# Side-chain changes in a minibinder against a lactococcin 972 family bacteriocin

The target is a lactococcin 972 family bacteriocin from Streptomyces.

Target sequence: MRTSARRLAAIAIGGAFLVGVAPAQAAELSASTYGSSGWVSQQHAYAYAKDTKADGDPVYSQYGRENSGDYYLHNKSGSGTTAQSGSGKYIYTLTSCVSLDWQPDTCSSSL

Starting binder: MSEDEIFLRMVLRANEILRRRGIPDDNTIVVIMKPSREDGREYYYLEYYLVDDDGDERLIATLRARLTDDGAIEVEVLQ

A model of the two together, with the target as the first chain:
């Protein structure tokens, strides 16, 4: 499993701050792209990956845990389903991605 | 109640049940929640997977949960 060499071509979305994005249960980190929503909650102990598009592509959250390493939470279960990692050390980074078979994955900005 | 709150309550109840069966809550575990509507009722299937060093996922428990009219969480182990 490699995490290097992937181009995070951050498409600069000029000047806009995200406003009013807090859900009913506030996420401690939150990232999304078209088809994938990821977040971290419960005192940074758990990562989540929700499939939000009915196109058959799996989704995942990539997250880093303090003093531990980088992890992937895959969700291959289809639109409307949510995956949760097990509990672990403090999560300090998050990227939400759609896994694509024949092209580079589509990912959010890294938090 | 939001879907995120329902998920958390259902997973917390399921974890209590599975702990008695020796399934710990650590980073080798992944839980998938799958909503299902059966006979006009909303059910949630919770699938617990163990993820090994090669990244292979093995289903180790399946539970079915629902929110009762009284606001409680009912959870049943299905295997």

All structures and binding effects here are computed, and would need experiments to confirm them.

## The first helix and first strand

With F7→R/V31→R, the predicted affinity falls sharply relative to the template, meaning the best design so far, which here is the starting binder. F7, on the binder's first helix, rests against target Y48, T82 and Q84, while V31, on its first strand, makes a backbone hydrogen bond with target Q84. The mutant has no reliable bound structure. Long, charged side chains plausibly fit badly where hydrophobic ones sit, though either change could be responsible.

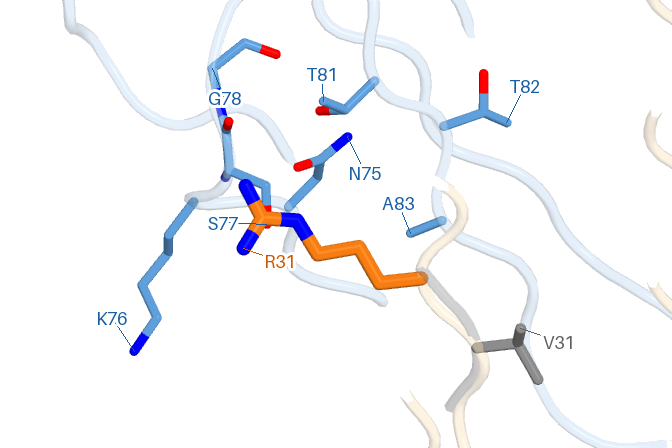
V31→R overlaid on the template's pose near target N75–G78 and T81–A83, with the old side chain gray, the new one orange and target residues blue. The close-ups each come from a single predicted structure, whose polar contacts are dashed; the text goes by what most predictions agree on, which may be fewer bonds.

The binder with M33→L should bind far less avidly than the template, according to the prediction. Binder M33 pairs its backbone with target T82, and with leucine there the binder cannot be placed with confidence. Leucine offers the same backbone groups and is also hydrophobic, so I infer that shape matters: methionine's flexible, unbranched chain may fit where a forked one cannot.

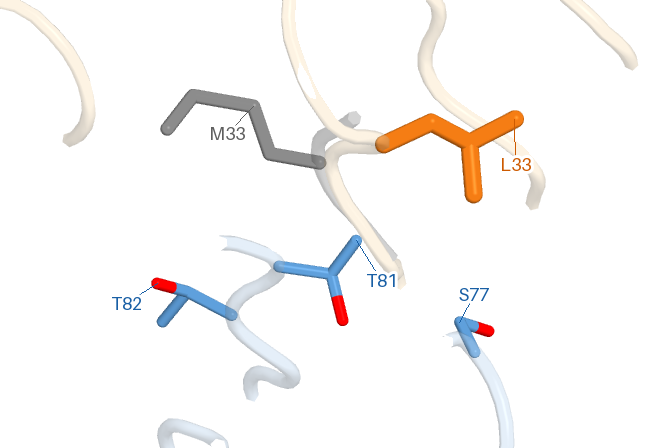
M33→L overlaid on the template's pose, with target S77, T81 and T82.

I29→Y/M33→Y probably impairs binding, and the computed loss is large. In the template, binder I29 and M33 hydrogen-bond through the main chain to target G86 and T82, respectively. No dependable complex emerges with the tyrosines. Tyrosine is generally comfortable in a strand, so the bulk of one or both rings is the likelier trouble.

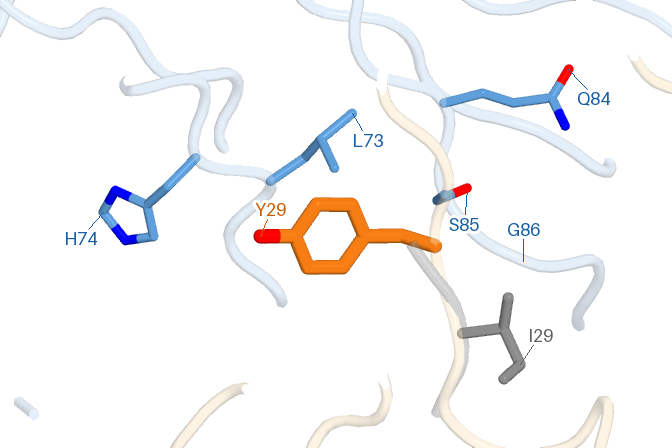
I29→Y overlaid on the template's pose, with target L73, H74 and Q84–G86.

## The third strand

Versus the template, the E57→D mutant is predicted to be about an equally good binder. Binder position 57 lies on the third strand, and neither acid keeps a steady contact with the target. The pose moves, but shortening this side chain while keeping its charge seems to matter little. The template keeps E57.

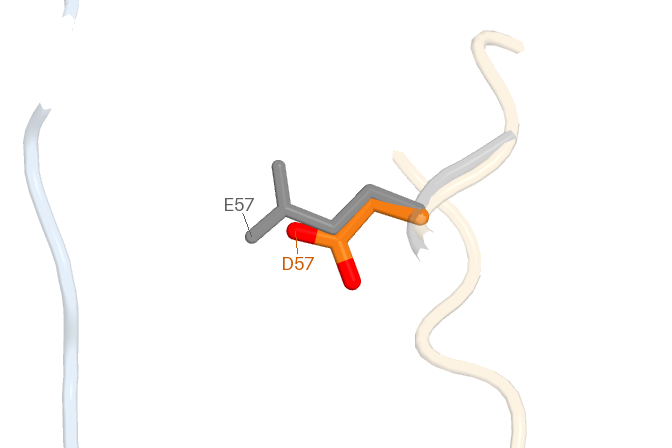
E57→D with the old binder overlaid on the new pose, and no target residue near enough to draw.

## The paired strand and its neighbors

I'd call S2→Y/V31→Q a heavy loser for predicted binding. Binder S2, in the loop before the first helix, has no lasting target contact, whereas V31 pairs with the backbone of target Q84. The mutant gives no trustworthy pose. I suspect the glutamine, which replaces a compact, strand-favoring residue with a longer polar one, but the pair does not isolate it.

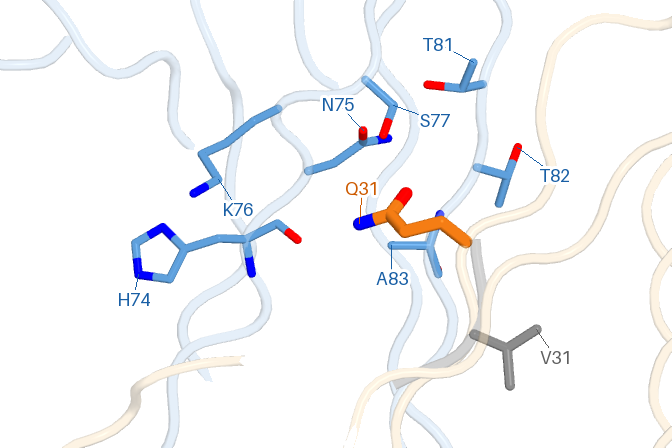
V31→Q overlaid on the template's pose, with target H74–S77 and T81–A83.

Introduce L8→S/V31→H and what you get is a steep decline in modelled binding. Binder L8 leans from the helix onto target Q42, and V31 supports the strand pairing at target Q84. How the mutant would sit is uncertain. Serine removes hydrophobic surface and is a poorer helix former, while histidine puts a polar ring in valine's place, so either could hurt.

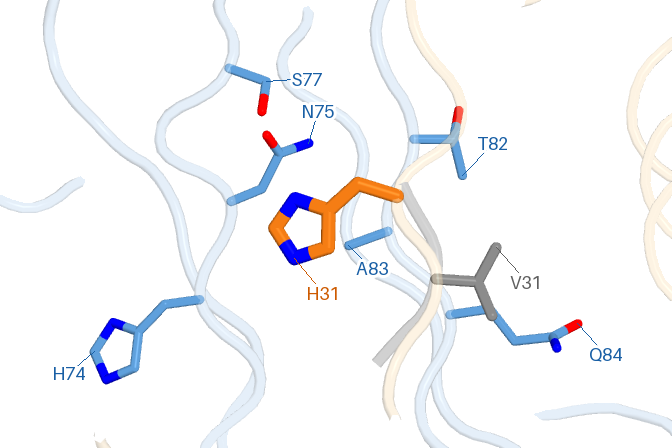
V31→H overlaid on the template's pose, with target H74, N75, S77 and T82–Q84.

With L8→E/D25→N, the computed affinity stays about where it was. In a shifted pose, binder E8 trades leucine's contact with target Q42 for hydrogen bonds to W39 and S41 and packing against Y48. In the binder's loop, N25 keeps the hydrogen bond to target Y46, but loses the packing there and the bond to the S87 backbone. Binder D4 also gains a salt bridge to target K50. Gains and losses may cancel, and neither change is kept.

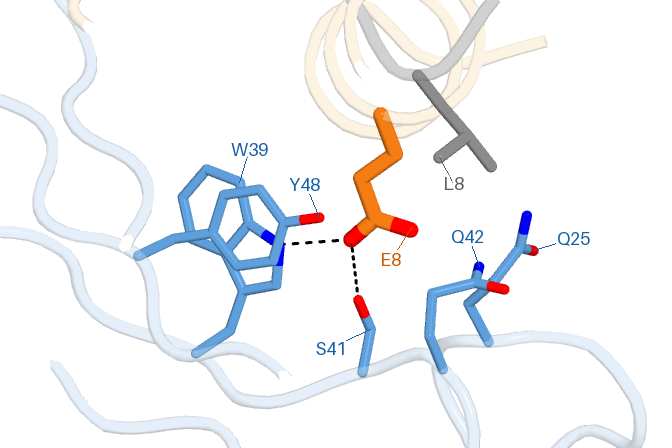
L8→E with target Q25, W39, S41, Q42 and Y48.

The binder with M33→T/E57→Y is expected to bind much less avidly than the template. Binder M33 pairs with target T82, E57 has no regular partner, and the mutant's placement is unresolved. Threonine suits strands but is short and branched. As with leucine, it may fail to fill the space methionine occupies, although I cannot exclude an effect of the tyrosine.

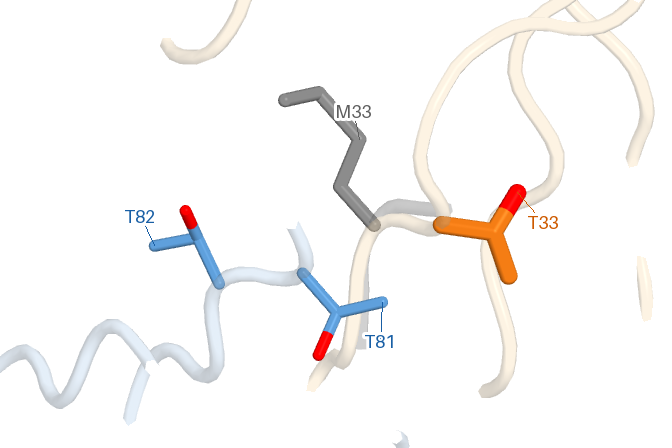
M33→T overlaid on the template's pose, with target T81 and T82.

M33→H/P35→N probably impairs binding severely, going by the prediction. Both positions are on the binder's first strand, where M33 pairs with target T82 and P35 only grazes G80. There is no credible new complex to inspect. A rigid polar ring may be a poor substitute for methionine, and removing proline could also loosen the backbone.

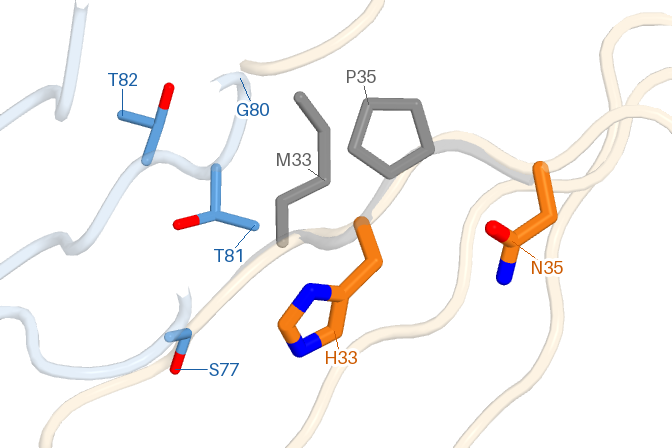
M33→H/P35→N overlaid on the template's pose, with target S77 and G80–T82.

## Side chains facing target L73 and T81

Versus the template, the D26→N/V30→N mutant is predicted to be the weaker binder. Binder loop residue 26 brushes target G86 and S87 either way, and N30 still lies against target L73, as valine does. The pose shifts: binder N27 gains a hydrogen bond to target Y71, binder V31 and K34 settle against target Q84 and S77, respectively, and binder L8 leaves target Q42. An amide may be a poorer partner for leucine, and the added contacts apparently do not compensate.

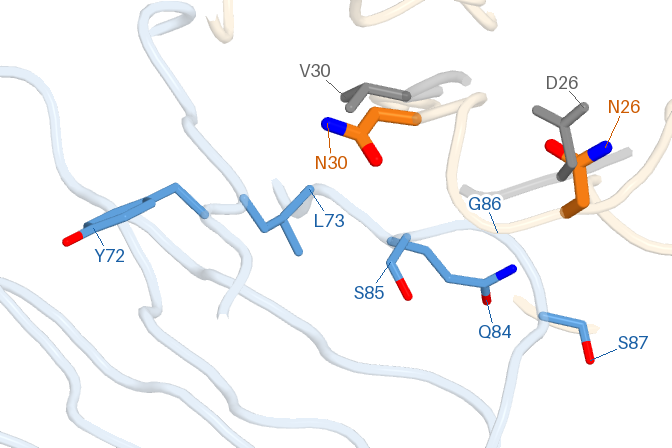
D26→N/V30→N with target Y72, L73 and Q84–S87.

I'd call V30→S a loser for computed binding. Where binder V30 sits against target L73, serine only skims L73, Q84 and S85. In the altered pose, binder V31 picks up packing with target Q84, and binder I32 with target N75. This single change does implicate position 30, probably because serine is too small to cover L73.

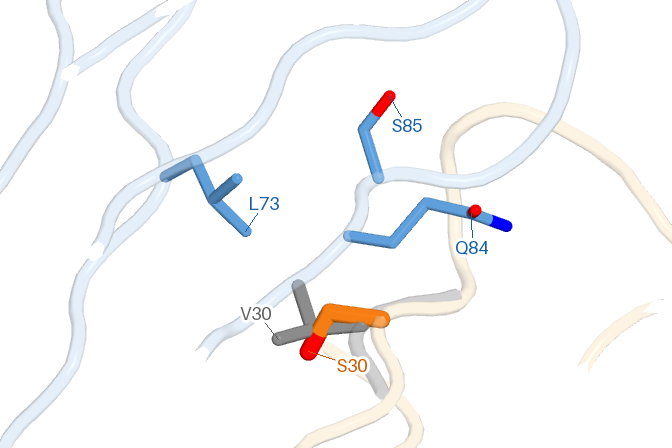
V30→S with the old binder overlaid on the new pose, beside target L73, Q84 and S85.

Introduce D25→S/K34→E and you get a large drop in predicted binding. Binder D25 lies against target Y46 and hydrogen-bonds to it and to the S87 backbone, while binder K34 rests on target T81. The mutant finds no convincing pose. Either the shorter loop side chain or the charge reversal on the strand might be responsible.

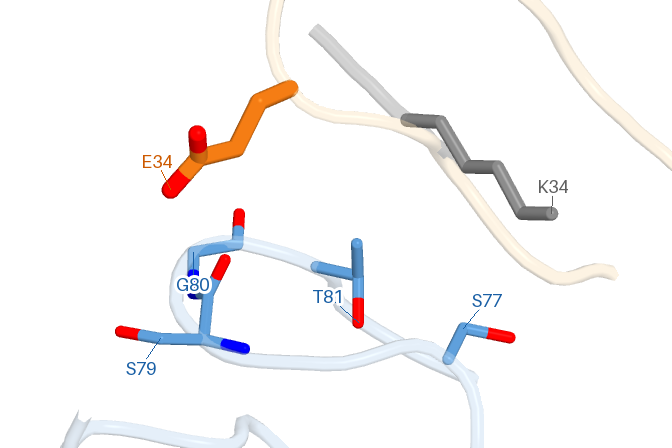
K34→E overlaid on the template's pose, with target S77 and S79–T81.

## The helix near target W39

With D4→R, the predicted affinity rises greatly. On the binder's first helix, D4 makes only glancing contact with target W39. In a shifted pose, R4 packs against that tryptophan and hydrogen-bonds to target S37. Arginine's reach and flat guanidinium group suit an aromatic neighbor, which likely explains the gain. This mutant becomes the template.

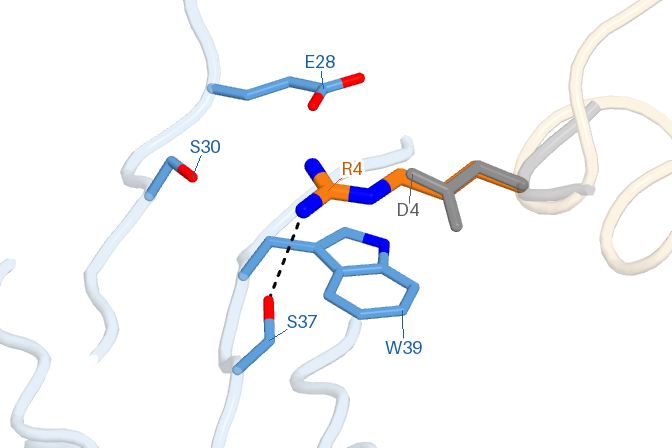
D4→R with the old binder overlaid on the new pose, beside target E28, S30, S37 and W39.

## The loop, strand and helix together

The binder with D25→L/V30→E should, by prediction, bind more avidly than the template. Binder L25 gives up aspartate's contacts with target Y46 and S87 and finds no steady replacement. Binder position 30 now lies against target S85 instead of L73, the pose moves, and binder P35 gains packing with target T81. These contacts do not readily explain the improvement, and neither change can take the credit alone. Both enter the template.

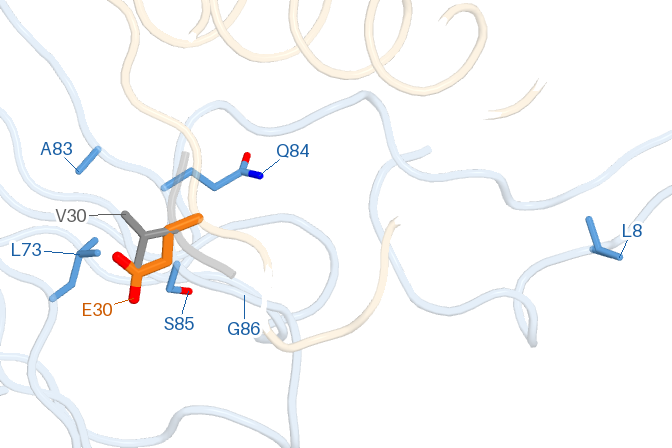
V30→E with the target's L8, L73 and A83–G86.

L12→H/E30→V probably improves binding further, as modelled. On the binder's helix, L12 just reaches target Q42, while H12 has no consistent contact. Restoring binder V30 exchanges target S85 for L73 again. Elsewhere, binder R4 gains packing with target Q25 but loses its hydrogen bond to S37, and binder L8 meets target A24 and Q25. The benefit could come from the hydrophobic match at L73, the added helix packing or both. The two changes are carried forward.

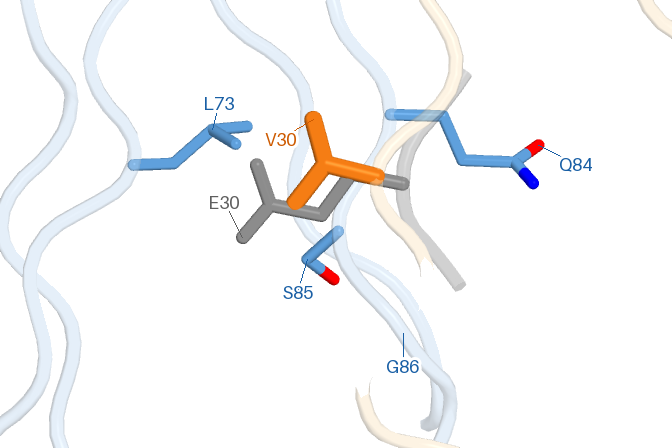
E30→V with target L73 and Q84–G86.

Versus this template, the V31→E mutant is predicted to be much the weaker binder. Binder V31 still pairs with the backbone of target Q84, and glutamate leaves no reliable pose. Here position 31 is tested alone, and the result agrees with the mutants carrying arginine, glutamine or histidine there. My inference is that the site needs a compact, nonpolar residue that favors a strand.

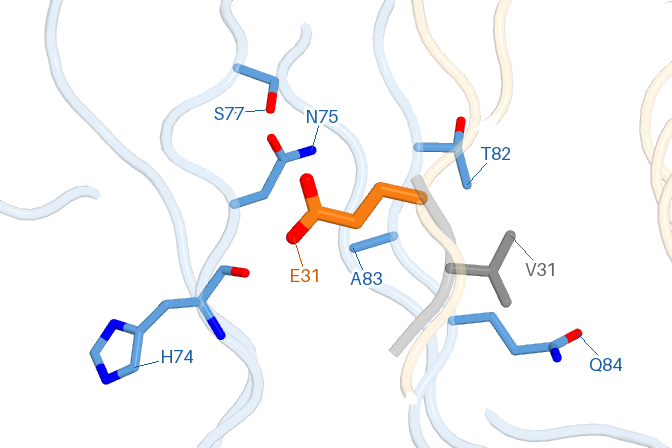
V31→E overlaid on the template's pose, with target H74, N75, S77 and T82–Q84.

I'd call F7→L/L25→D roughly neutral for predicted binding. Binder L7 keeps target T82 but loses phenylalanine's contacts with Y48 and Q84. Binder M33 now lies against those same target residues, perhaps filling in for the ring, and D25 recovers its hydrogen bond and packing with target Y46. Meanwhile, binder R4 and E5 lose target Q25, and binder L8 loses target A24. The exchanges seem to balance, and the template is unchanged.

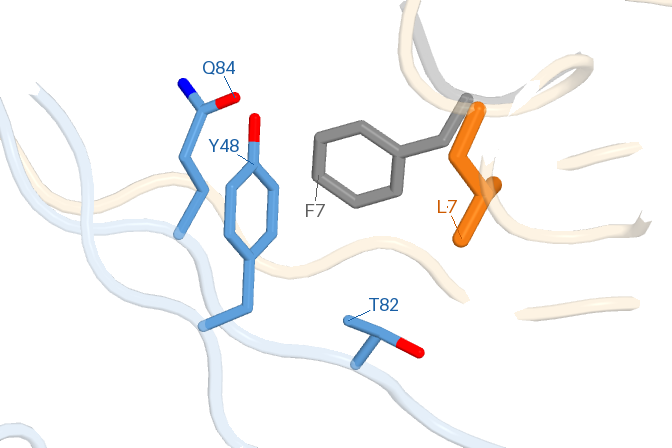
F7→L with target Y48, T82 and Q84.

Introduce L25→D/N27→E and what you get is no real shift in computed binding. Unlike leucine, binder D25 packs against target Y46 and hydrogen-bonds to it and to the S87 backbone. In the same loop, N27 only grazes target G86 and S87, whereas E27 nestles against Y63, R65 and Y71, with a hydrogen bond to Y63 and a salt bridge to R65. Binder R4 loses its contact with target Q25. The cost of stripping water from the acids may offset their new bonds, and neither change is kept.

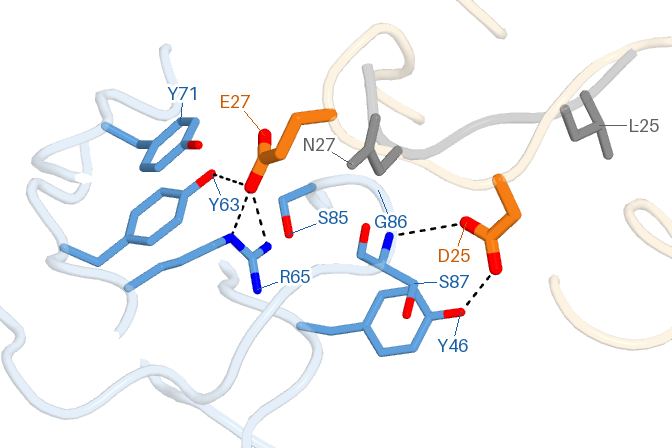
L25→D/N27→E with the old binder overlaid on the new pose, beside target Y46, Y63, R65, Y71 and S85–S87.

## The whole interface

The best design overall carries D4→R/L12→H/D25→L and is predicted to bind far better than the start, with a confidently modelled interface.

Final sequence: MSEREIFLRMVHRANEILRRRGIPLDNTIVVIMKPSREDGREYYYLEYYLVDDDGDERLIATLRARLTDDGAIEVEVLQ

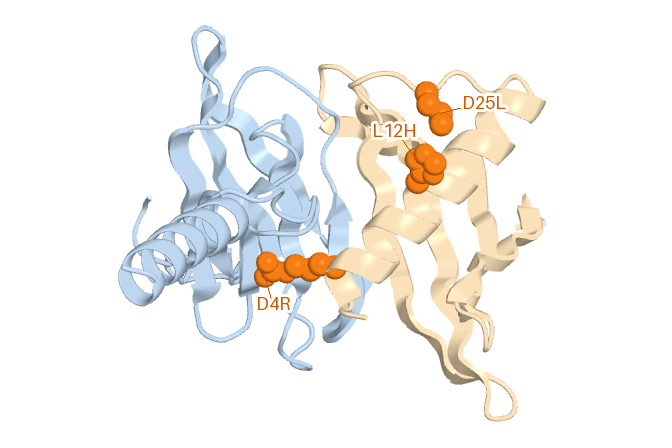
The final complex, with the target pale blue, the binder pale orange and side chains that differ from the start as orange spheres.

The predictions favor a binder strand whose residues 29, 31 and 33 pair with the backbone of target G86, Q84 and T82. Keep compact, nonpolar V31 and flexible M33. Avoid larger polar or charged residues at 31, and note that even leucine fares badly at 33. Binder I29, K34 and P35 are sensible to retain, though none is tested alone. At binder position 30, valine against target L73 is preferred to serine, while the evidence on asparagine and glutamate comes only from paired changes.

On the binder's helix, the clearest preference is arginine at position 4, against target W39. Alongside it, binder E3 forms a salt bridge with target K50, F7 covers target Y48, T82 and Q84, and L8 meets target A24 and Q25. Leucine at 7 and glutamate at 8 each appear tolerated in a paired change. Extra polar contacts from binder loop positions 25 and 27 bring no clear predicted gain, so give priority to the fit of the strand and the packing of the helix.